# Sequence changes in a minibinder against a Rieske domain-containing protein

The target is a Rieske domain-containing protein.

Target sequence: MARFVTVAKADSIQPGQMIKVEIDNLPVAVANVGGAFHAFDDTCTHEDCSLAEGELARTVVTCPCHFAEFDIRTGAVLAPPATVPLKVYPVRVQGNDLQVEF

Starting binder sequence: GLEEMLASLSEEDREALAPEVGIPGVARILAEMRELVEEGRLNLKEAARMMREIREELRAEAERIGLPIEEYEEDQMALADYLMEAAKRAAQ

Backbone model:
């Protein structure tokens, strides 16, 4: 049932930036880390806060509500108060089309 | 300084933070936060860095005195709330 969904132009997300997109009415964050893209659930697993509104440092996203930290490559929790990993999604670039497998 | 910062907190936050302000590394970070607020430079990026450093200090202190880091879970939440509120006020 998974499929690749075009969510943005790849050149619209600069290195170090994140955006929030919606796929099937679910919020997904997409981050550009040094030219590599990562997609993950936008909703922090501790409270319903948007991770795209937080901070990105290399592959670590920090939730803007209570500073929970996640590795965006694996979804692993790196710092409390979150205790549940993020779901992460495969990403590819086709031409200038950034696509998430959802 | 530190006493003024503590006075600006809610009673609930002050009770949660009081033991941690006795840890020199945490006290230093909170003093740095106050300087950033005075300079108008506290933002989410700086607050996130400070919270990372605070967690490192709490882990080091827990290790030094032989406590599990879980004893500081409530303290970490209170410090996070404090830093976020300070960053929000600085943005206004």
């Amino acid at each position: 049932m998974a499929r690749f969904v075009t969510v943005a132009k790849a050149d619209s997300i600069q290195p170090g930036q994140m955006i929030k997109v919606e796929i099937d009415n679910l919020p997904v964050a997409v981050a550009n880390v040094g030219g590599a893209f990562h997609a993950f659930d936008d909703t922090c697993t501790h409270e319903d806060c948007s991770l795209a509104e937080g901070e990105l440092a290399r592959t670590v996203v920090t939730c803007p509500c209570h500073f929970a930290e996640f590795d965006i490559r694996t979804g692993a929790v790196l710092a409390p108060p979150a205790t549940v990993p993020l779901k992460v999604y495969p990403v590819r670039v086709q031409g200038n089309d950034l696509q998430v497998e959802f | 300084g530190l006493e003024e910062m503590l006075a600006s907190l809610s009673e609930e936050d002050r009770e949660a933070l009081a033991p941690e302000v006795g840890i020199p590394g945490v006290a230093r970070i909170l003093a740095e936060m106050r300087e950033l607020v005075e300079e108008g430079r506290l933002n989410l990026k700086e607050a996130a860095r400070m919270m990372r450093e605070i967690r490192e200090e709490l882990r080091a202190e827990a290790e030094r005195i032989g406590l599990p880091i879980e004893e500081y879970e409530e303290d970490q939440m209170a410090l996070a709330d404090y830093l976020m509120e300070a960053a929000k006020r600085a943005a206004q």

All structures and effects on binding described here are inferred by computation, and none has been measured.

## Design 1: p.Leu44His/p.Lys45Tyr/p.Met77Leu/p.Met84Asn

With these four changes, the binder comes out behind the starting sequence in the prediction. Its helix 4 gains two aromatic side chains, while helix 5 trades two methionines for a leucine and a polar asparagine. Neither sequence can be placed reliably on the target, so contacts cannot explain the difference. The starting binder remains the parent sequence.

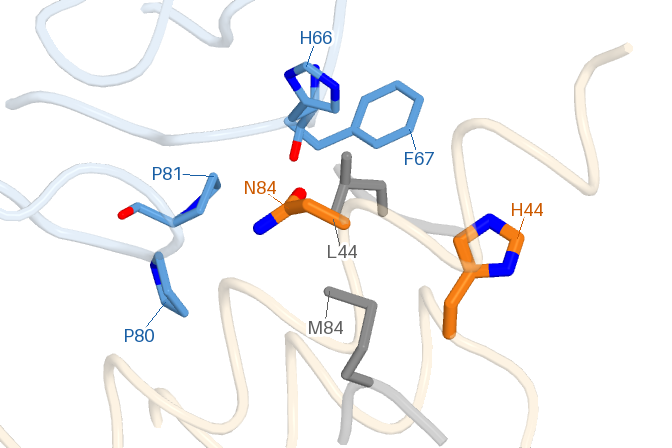
Binder changes p.Met84Asn and p.Leu44His, with the old binder laid onto the new pose, showing old side chains in gray, new ones in orange and target His66, Phe67, Pro80 and Pro81 in blue. Each close-up shows one of several predicted models, with close polar atoms joined by dashes; some don't hold up in repeat predictions, and the text doesn't count them.

## Design 2: p.Leu44Ile/p.Met84Arg/p.Ala87Leu

Predicted binding is far stronger with these three changes. The binder, previously without a settled position, now docks in a defined way. On its helix 4, Ile44 rests against target Gly54, Glu55 and Pro64. On helix 5, Arg84 lies against target Cys65, and Leu87 meets target Phe67.

Isoleucine branches closer to the backbone than leucine and may fit its patch more snugly, while leucine offers an aromatic ring more nonpolar surface than alanine does. The changes arrive together, so none can take the credit alone. All three enter the parent sequence.

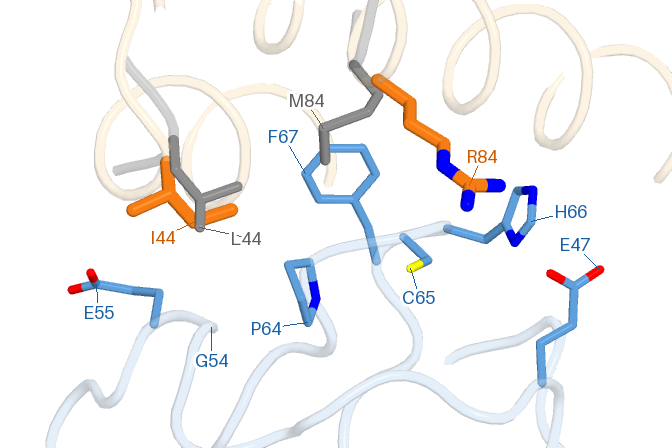
Binder changes p.Leu44Ile and p.Met84Arg beside target Gly54, Glu55, Pro64, Cys65 and Phe67.

## Design 3: p.Glu85Met

Methionine in place of binder Glu85 outperforms the parent sequence in silico. Neither side chain keeps a contact with the target from this helix 5 position, and elsewhere binder Arg55 and Ala80 stop packing against target Phe67. The contacts therefore do not explain the gain. Removing a negative charge might help near a site with several glutamates, but that is conjecture. Met85 is carried forward.

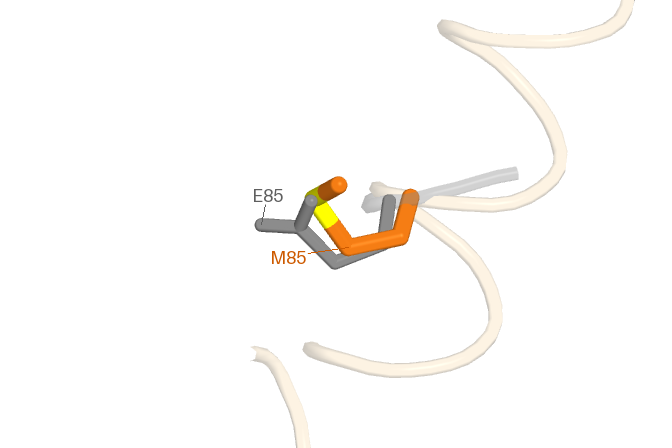
Binder change p.Glu85Met, with no target residue near enough to be drawn.

## Design 4: p.Met33Asn/p.Asn43Ser/p.Asp75Lys/p.Leu83Val

This combination is expected to enhance affinity. Binder positions 33 in helix 3, 43 in a loop and 75 in helix 5 make no lasting contact with the target before or after. Only position 83, also in helix 5, is at the interface, where the smaller valine retains leucine's contact with target Phe67.

Valine may suit the space beside the ring, or replacing aspartate with lysine may favor approach to an acidic surface. These possibilities cannot be separated, and all four changes join the parent sequence.

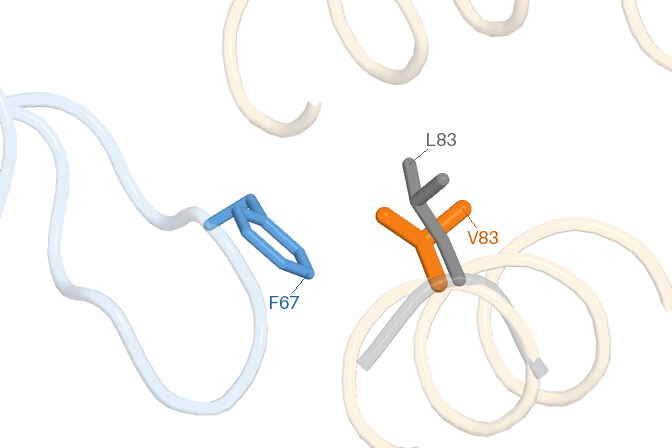
Binder change p.Leu83Val beside target Phe67.

## Design 5: p.Ala47Gly/p.Met51Phe/p.Ala80His/p.Arg84His

These changes are predicted to weaken binding greatly. On binder helix 4, Gly47 only grazes target Phe67, against which alanine packs, while Phe51 keeps methionine's contact with that ring. On helix 5, His80 retains the contact with target His66, hydrogen-bonds to its backbone and reaches target Pro81. Binder His84 likewise adds a hydrogen bond to the backbone of target Cys65 and touches target His66.

Elsewhere, binder Ile44 gains a contact with target Thr62, but binder Ala48 leaves target Glu55 and Thr62, and binder Arg55 loses its hydrogen bond to the backbone of target Phe67. The new bonds seem not to repay the disturbed seating of helix 4. The parent sequence is kept.

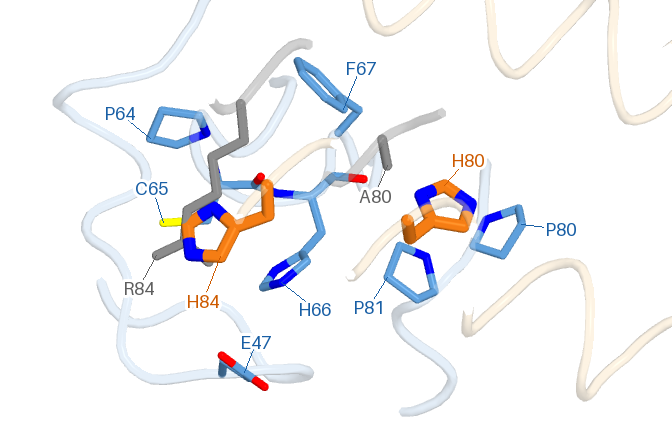
Binder changes p.Arg84His and p.Ala80His near target Cys65, His66, Phe67 and Pro81.

## Design 6: p.Ile44Ala/p.Ala47Met/p.Arg55Ile/p.Leu87Arg

This design falls far behind in the prediction and is set aside. It has no dependable placement, so only the parent's contacts offer clues. There, binder Arg55 forms a salt bridge with target Glu69, hydrogen-bonds to the backbone of target Phe67, and lies against target Ala79 and Pro80. An isoleucine side chain can supply neither polar interaction.

The binder also loses packing surface at position 44, and presents target Phe67 with extra bulk at 47 and a charge at 87. Any of these could contribute.

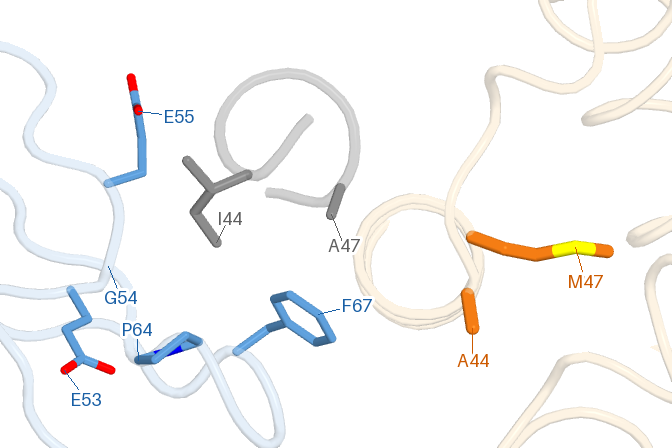
Binder changes p.Ile44Ala and p.Ala47Met laid onto the parent's pose, with target Gly54, Glu55, Pro64 and Phe67.

## Design 7: p.Arg52Glu

Reversing the charge at binder position 52 is expected to reduce affinity sharply. In the parent sequence, this helix 4 arginine forms a salt bridge with target Glu69. With glutamate, the binder no longer docks convincingly, probably because attraction gives way to repulsion between two carboxylates. Arg52 stays.

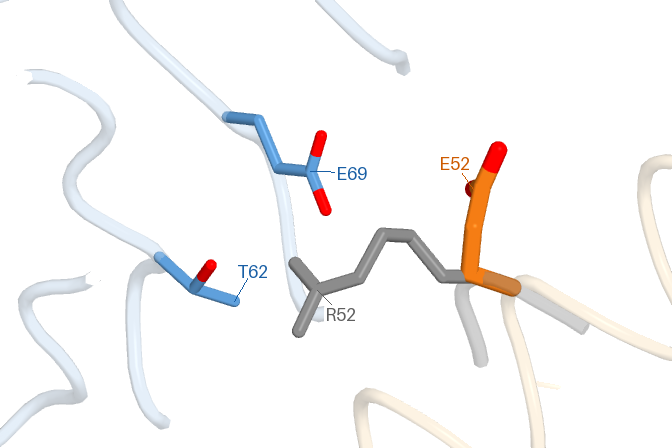
Binder change p.Arg52Glu laid onto the parent's pose, with target Thr62 and Glu69.

## Design 8: p.Ala80Gly

Glycine at binder position 80 makes predicted binding much weaker. The parent's Ala80 sits against target His66, and without its methyl group the binder's placement becomes uncertain. Glycine is also more flexible and less inclined to form a helix, so the cost may reflect lost packing, a less stable helix 5, or both. Alanine is retained.

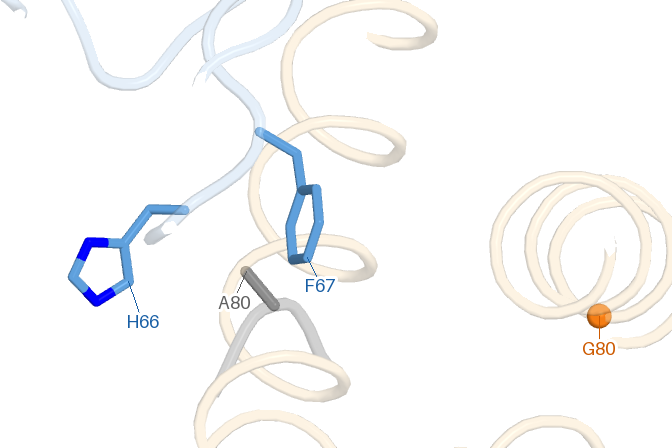
Binder change p.Ala80Gly laid onto the parent's pose, with target His66 and Phe67.

## Design 9: p.Arg52His/p.Gln76Glu/p.Arg84Phe

In silico, this trio underperforms by a wide margin. Binder His52 hardly reaches target Glu69, and the salt bridge is gone. Binder Glu76 only brushes target Pro80, as glutamine does, while binder Phe84 extends the contact with target Cys65 to Pro64. Binder Arg55 also rearranges, packing against target Phe67 instead of Pro80 and gaining hydrogen bonds to the target backbone at His66 and Pro80.

Histidine is short and mostly uncharged, so the missing salt bridge is a plausible cause, although the other changes may share the cost. None is adopted.

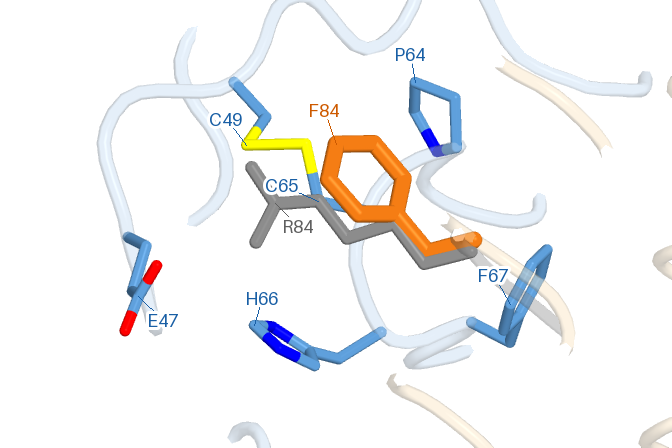
Binder change p.Arg84Phe near target Pro64, Cys65, His66 and Phe67.

## Design 10: p.Ile44Leu/p.Ala47Leu/p.Gln76Met

Much weaker binding is predicted for these three changes, and no reliable complex emerges. Leucine at binder position 44 alters the shape that meets target Gly54, Glu55 and Pro64. At 47 it may crowd target Phe67, which alanine already reaches. Binder position 76 has only a marginal contact with target Pro80 to lose. Adding hydrophobic bulk appears to be no substitute for fit, and the parent sequence stands.

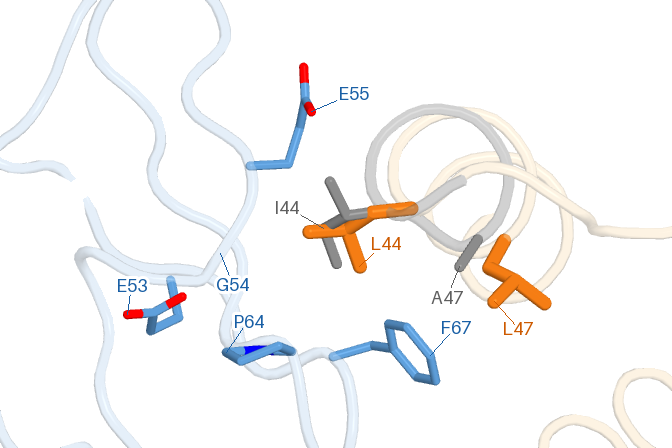
Binder changes p.Ile44Leu and p.Ala47Leu near target Gly54, Glu55, Pro64 and Phe67.

## Design 11: p.Arg84Tyr

Tyrosine at binder position 84 comes out behind arginine in the prediction. Its ring lies against target Pro64 as well as Cys65, whereas arginine packs only against the latter, so the contacts do not account for the decline. Arginine's charge may offer a longer-range attraction to acidic target residues such as Glu47. That would fit the histidine and phenylalanine designs too, though they carry other changes. Arg84 is kept.

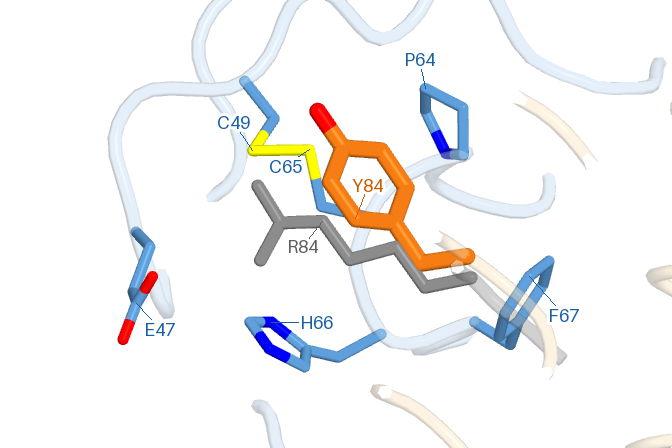
Binder change p.Arg84Tyr near target Glu47, Pro64, Cys65 and His66.

## Design 12: p.Arg52Lys

With lysine at binder position 52, predicted binding is essentially unchanged. Lysine preserves the salt bridge with target Glu69. Taken with the glutamate and histidine designs, this suggests that the position needs a positive charge on a long side chain, which either lysine or arginine provides. The parent sequence keeps its arginine.

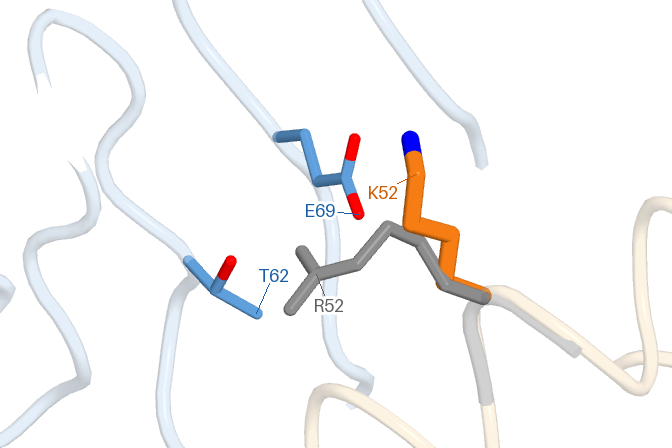
Binder change p.Arg52Lys beside target Thr62 and Glu69.

## Design 13: p.Ala47Gly/p.Ala48Leu/p.Ala80Gly/p.Leu87Ala

Together these changes are expected to reduce affinity greatly, and the docking is left unresolved. They trim binder positions 47 and 87, which touch target Phe67 in the parent, and enlarge binder Ala48, which fits against target Glu55 and Thr62. Because p.Ala80Gly is already very costly alone, the result says little about the other three. All are discarded.

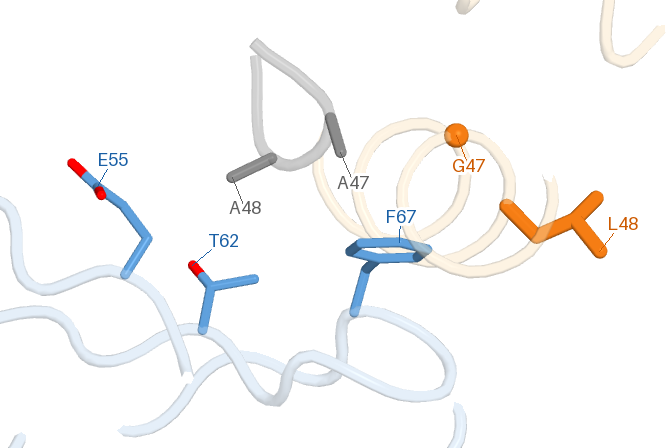
Binder changes p.Ala48Leu and p.Ala47Gly laid onto the parent's pose, with target Glu55, Thr62 and Phe67.

## Design 14: p.Ala47Ile/p.Ala48Tyr/p.Met77His

This set heavily underperforms the parent sequence in silico and has no trustworthy pose. In the parent, binder Ala47 meets target Phe67 and binder Ala48 meets target Glu55 and Thr62. Contact through side chains so short implies that helix 4 runs close to the target, and isoleucine and tyrosine may push it away. At binder position 77, a polar ring also replaces the flexible methionine that rests on target His66. The changes are not kept.

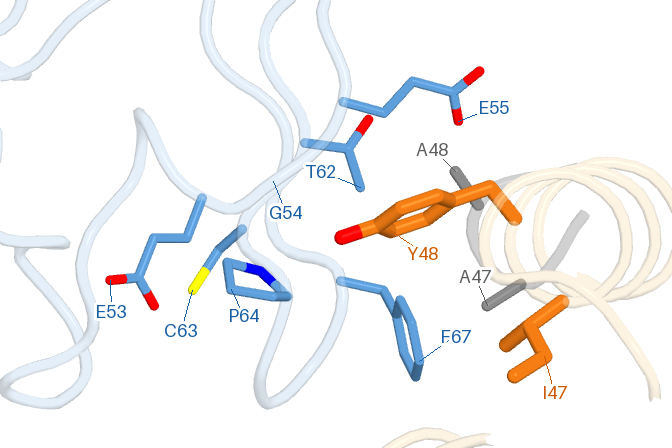
Binder changes p.Ala48Tyr and p.Ala47Ile near target Glu55, Thr62, Pro64 and Phe67.

## Design 15: p.Lys45Phe/p.Arg55Gln/p.Gln76Lys

The prediction puts this design far behind, with its position on the target in doubt. Phenylalanine removes the charge of binder Lys45, which lies against target Glu55. Glutamine at binder position 55 can donate hydrogen bonds, but it is shorter than arginine and cannot form the salt bridge with target Glu69. A new lysine at binder position 76, on the fringe near target Pro80, apparently does not compensate. The parent sequence is unchanged.

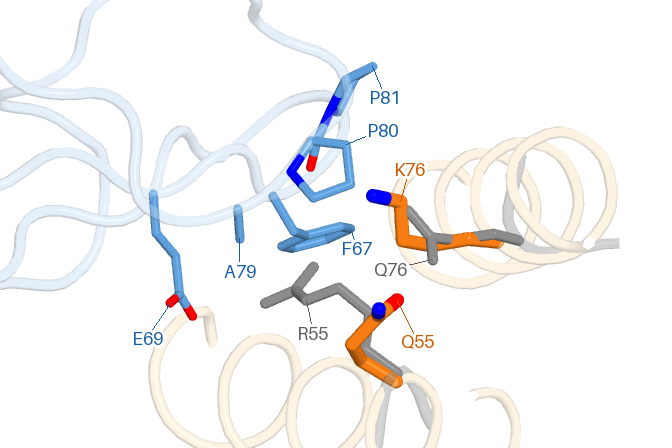
Binder changes p.Arg55Gln and p.Gln76Lys laid onto the parent's pose, with target Phe67, Glu69, Ala79 and Pro80.

## Design 16: p.Ala47Met/p.Arg55His/p.Asp81Ile/p.Arg84Tyr

These four changes are predicted to weaken binding severely, and they yield no well-defined complex. Histidine probably lacks the reach and charge that link binder Arg55 to target Phe67 and Glu69. Isoleucine cannot reproduce the hydrogen bond from binder Asp81 to target His66. Binder Met47 may crowd the interface, and Tyr84 is already unfavorable alone. The loss cannot be assigned to one change, and none is carried forward.

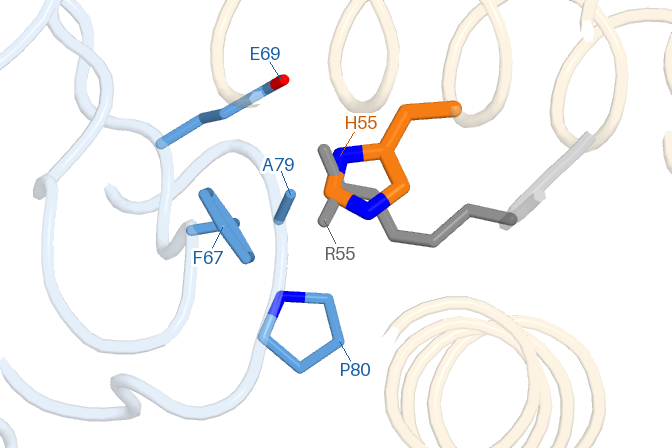
Binder change p.Arg55His near target Phe67, Glu69, Ala79 and Pro80.

## The final sequence and what the predictions favor

Design 4 is the best overall, with a confidently modelled interface and far stronger predicted binding than the start. It carries p.Met33Asn/p.Asn43Ser/p.Leu44Ile/p.Asp75Lys/p.Leu83Val/p.Met84Arg/p.Glu85Met/p.Ala87Leu.

Final binder sequence: GLEEMLASLSEEDREALAPEVGIPGVARILAENRELVEEGRLSIKEAARMMREIREELRAEAERIGLPIEEYEEKQMALADYVRMALKRAAQ

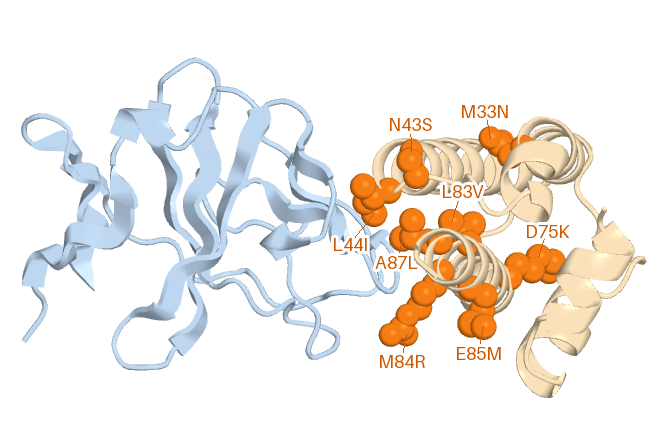
The whole final complex, with the target in pale blue, the binder in pale orange and side chains that differ from the start as orange spheres.

The predictions favor a binder whose helices 4 and 5 surround target Phe67 with nonpolar side chains, here Ala47, Met51, Val83 and Leu87. Binder Ile44, Lys45 and Ala48 cover the neighboring patch around target Glu55, while binder Met77, Ala80 and the hydrogen-bonding Asp81 engage target His66.

They also favor long, positively charged binder side chains: arginine or lysine at 52 to pair with target Glu69, arginine at 55 to reach both that glutamate and the target backbone, and arginine at 84 beside target Cys65. Single changes support the preferences at binder positions 52, 80 and 84, as well as methionine over glutamate at 85. The rest are inferred from contacts and combined changes.

The predictions argue against an acidic residue at binder position 52, glycine at 80 and tyrosine at 84. With less certainty, they also disfavor shortening binder Arg55 or enlarging its Ala47 and Ala48. Extra contacts alone do not ensure stronger predicted binding, and the favored pattern keeps alanines where the helices approach closely and positive charges where they can reach the target's glutamates.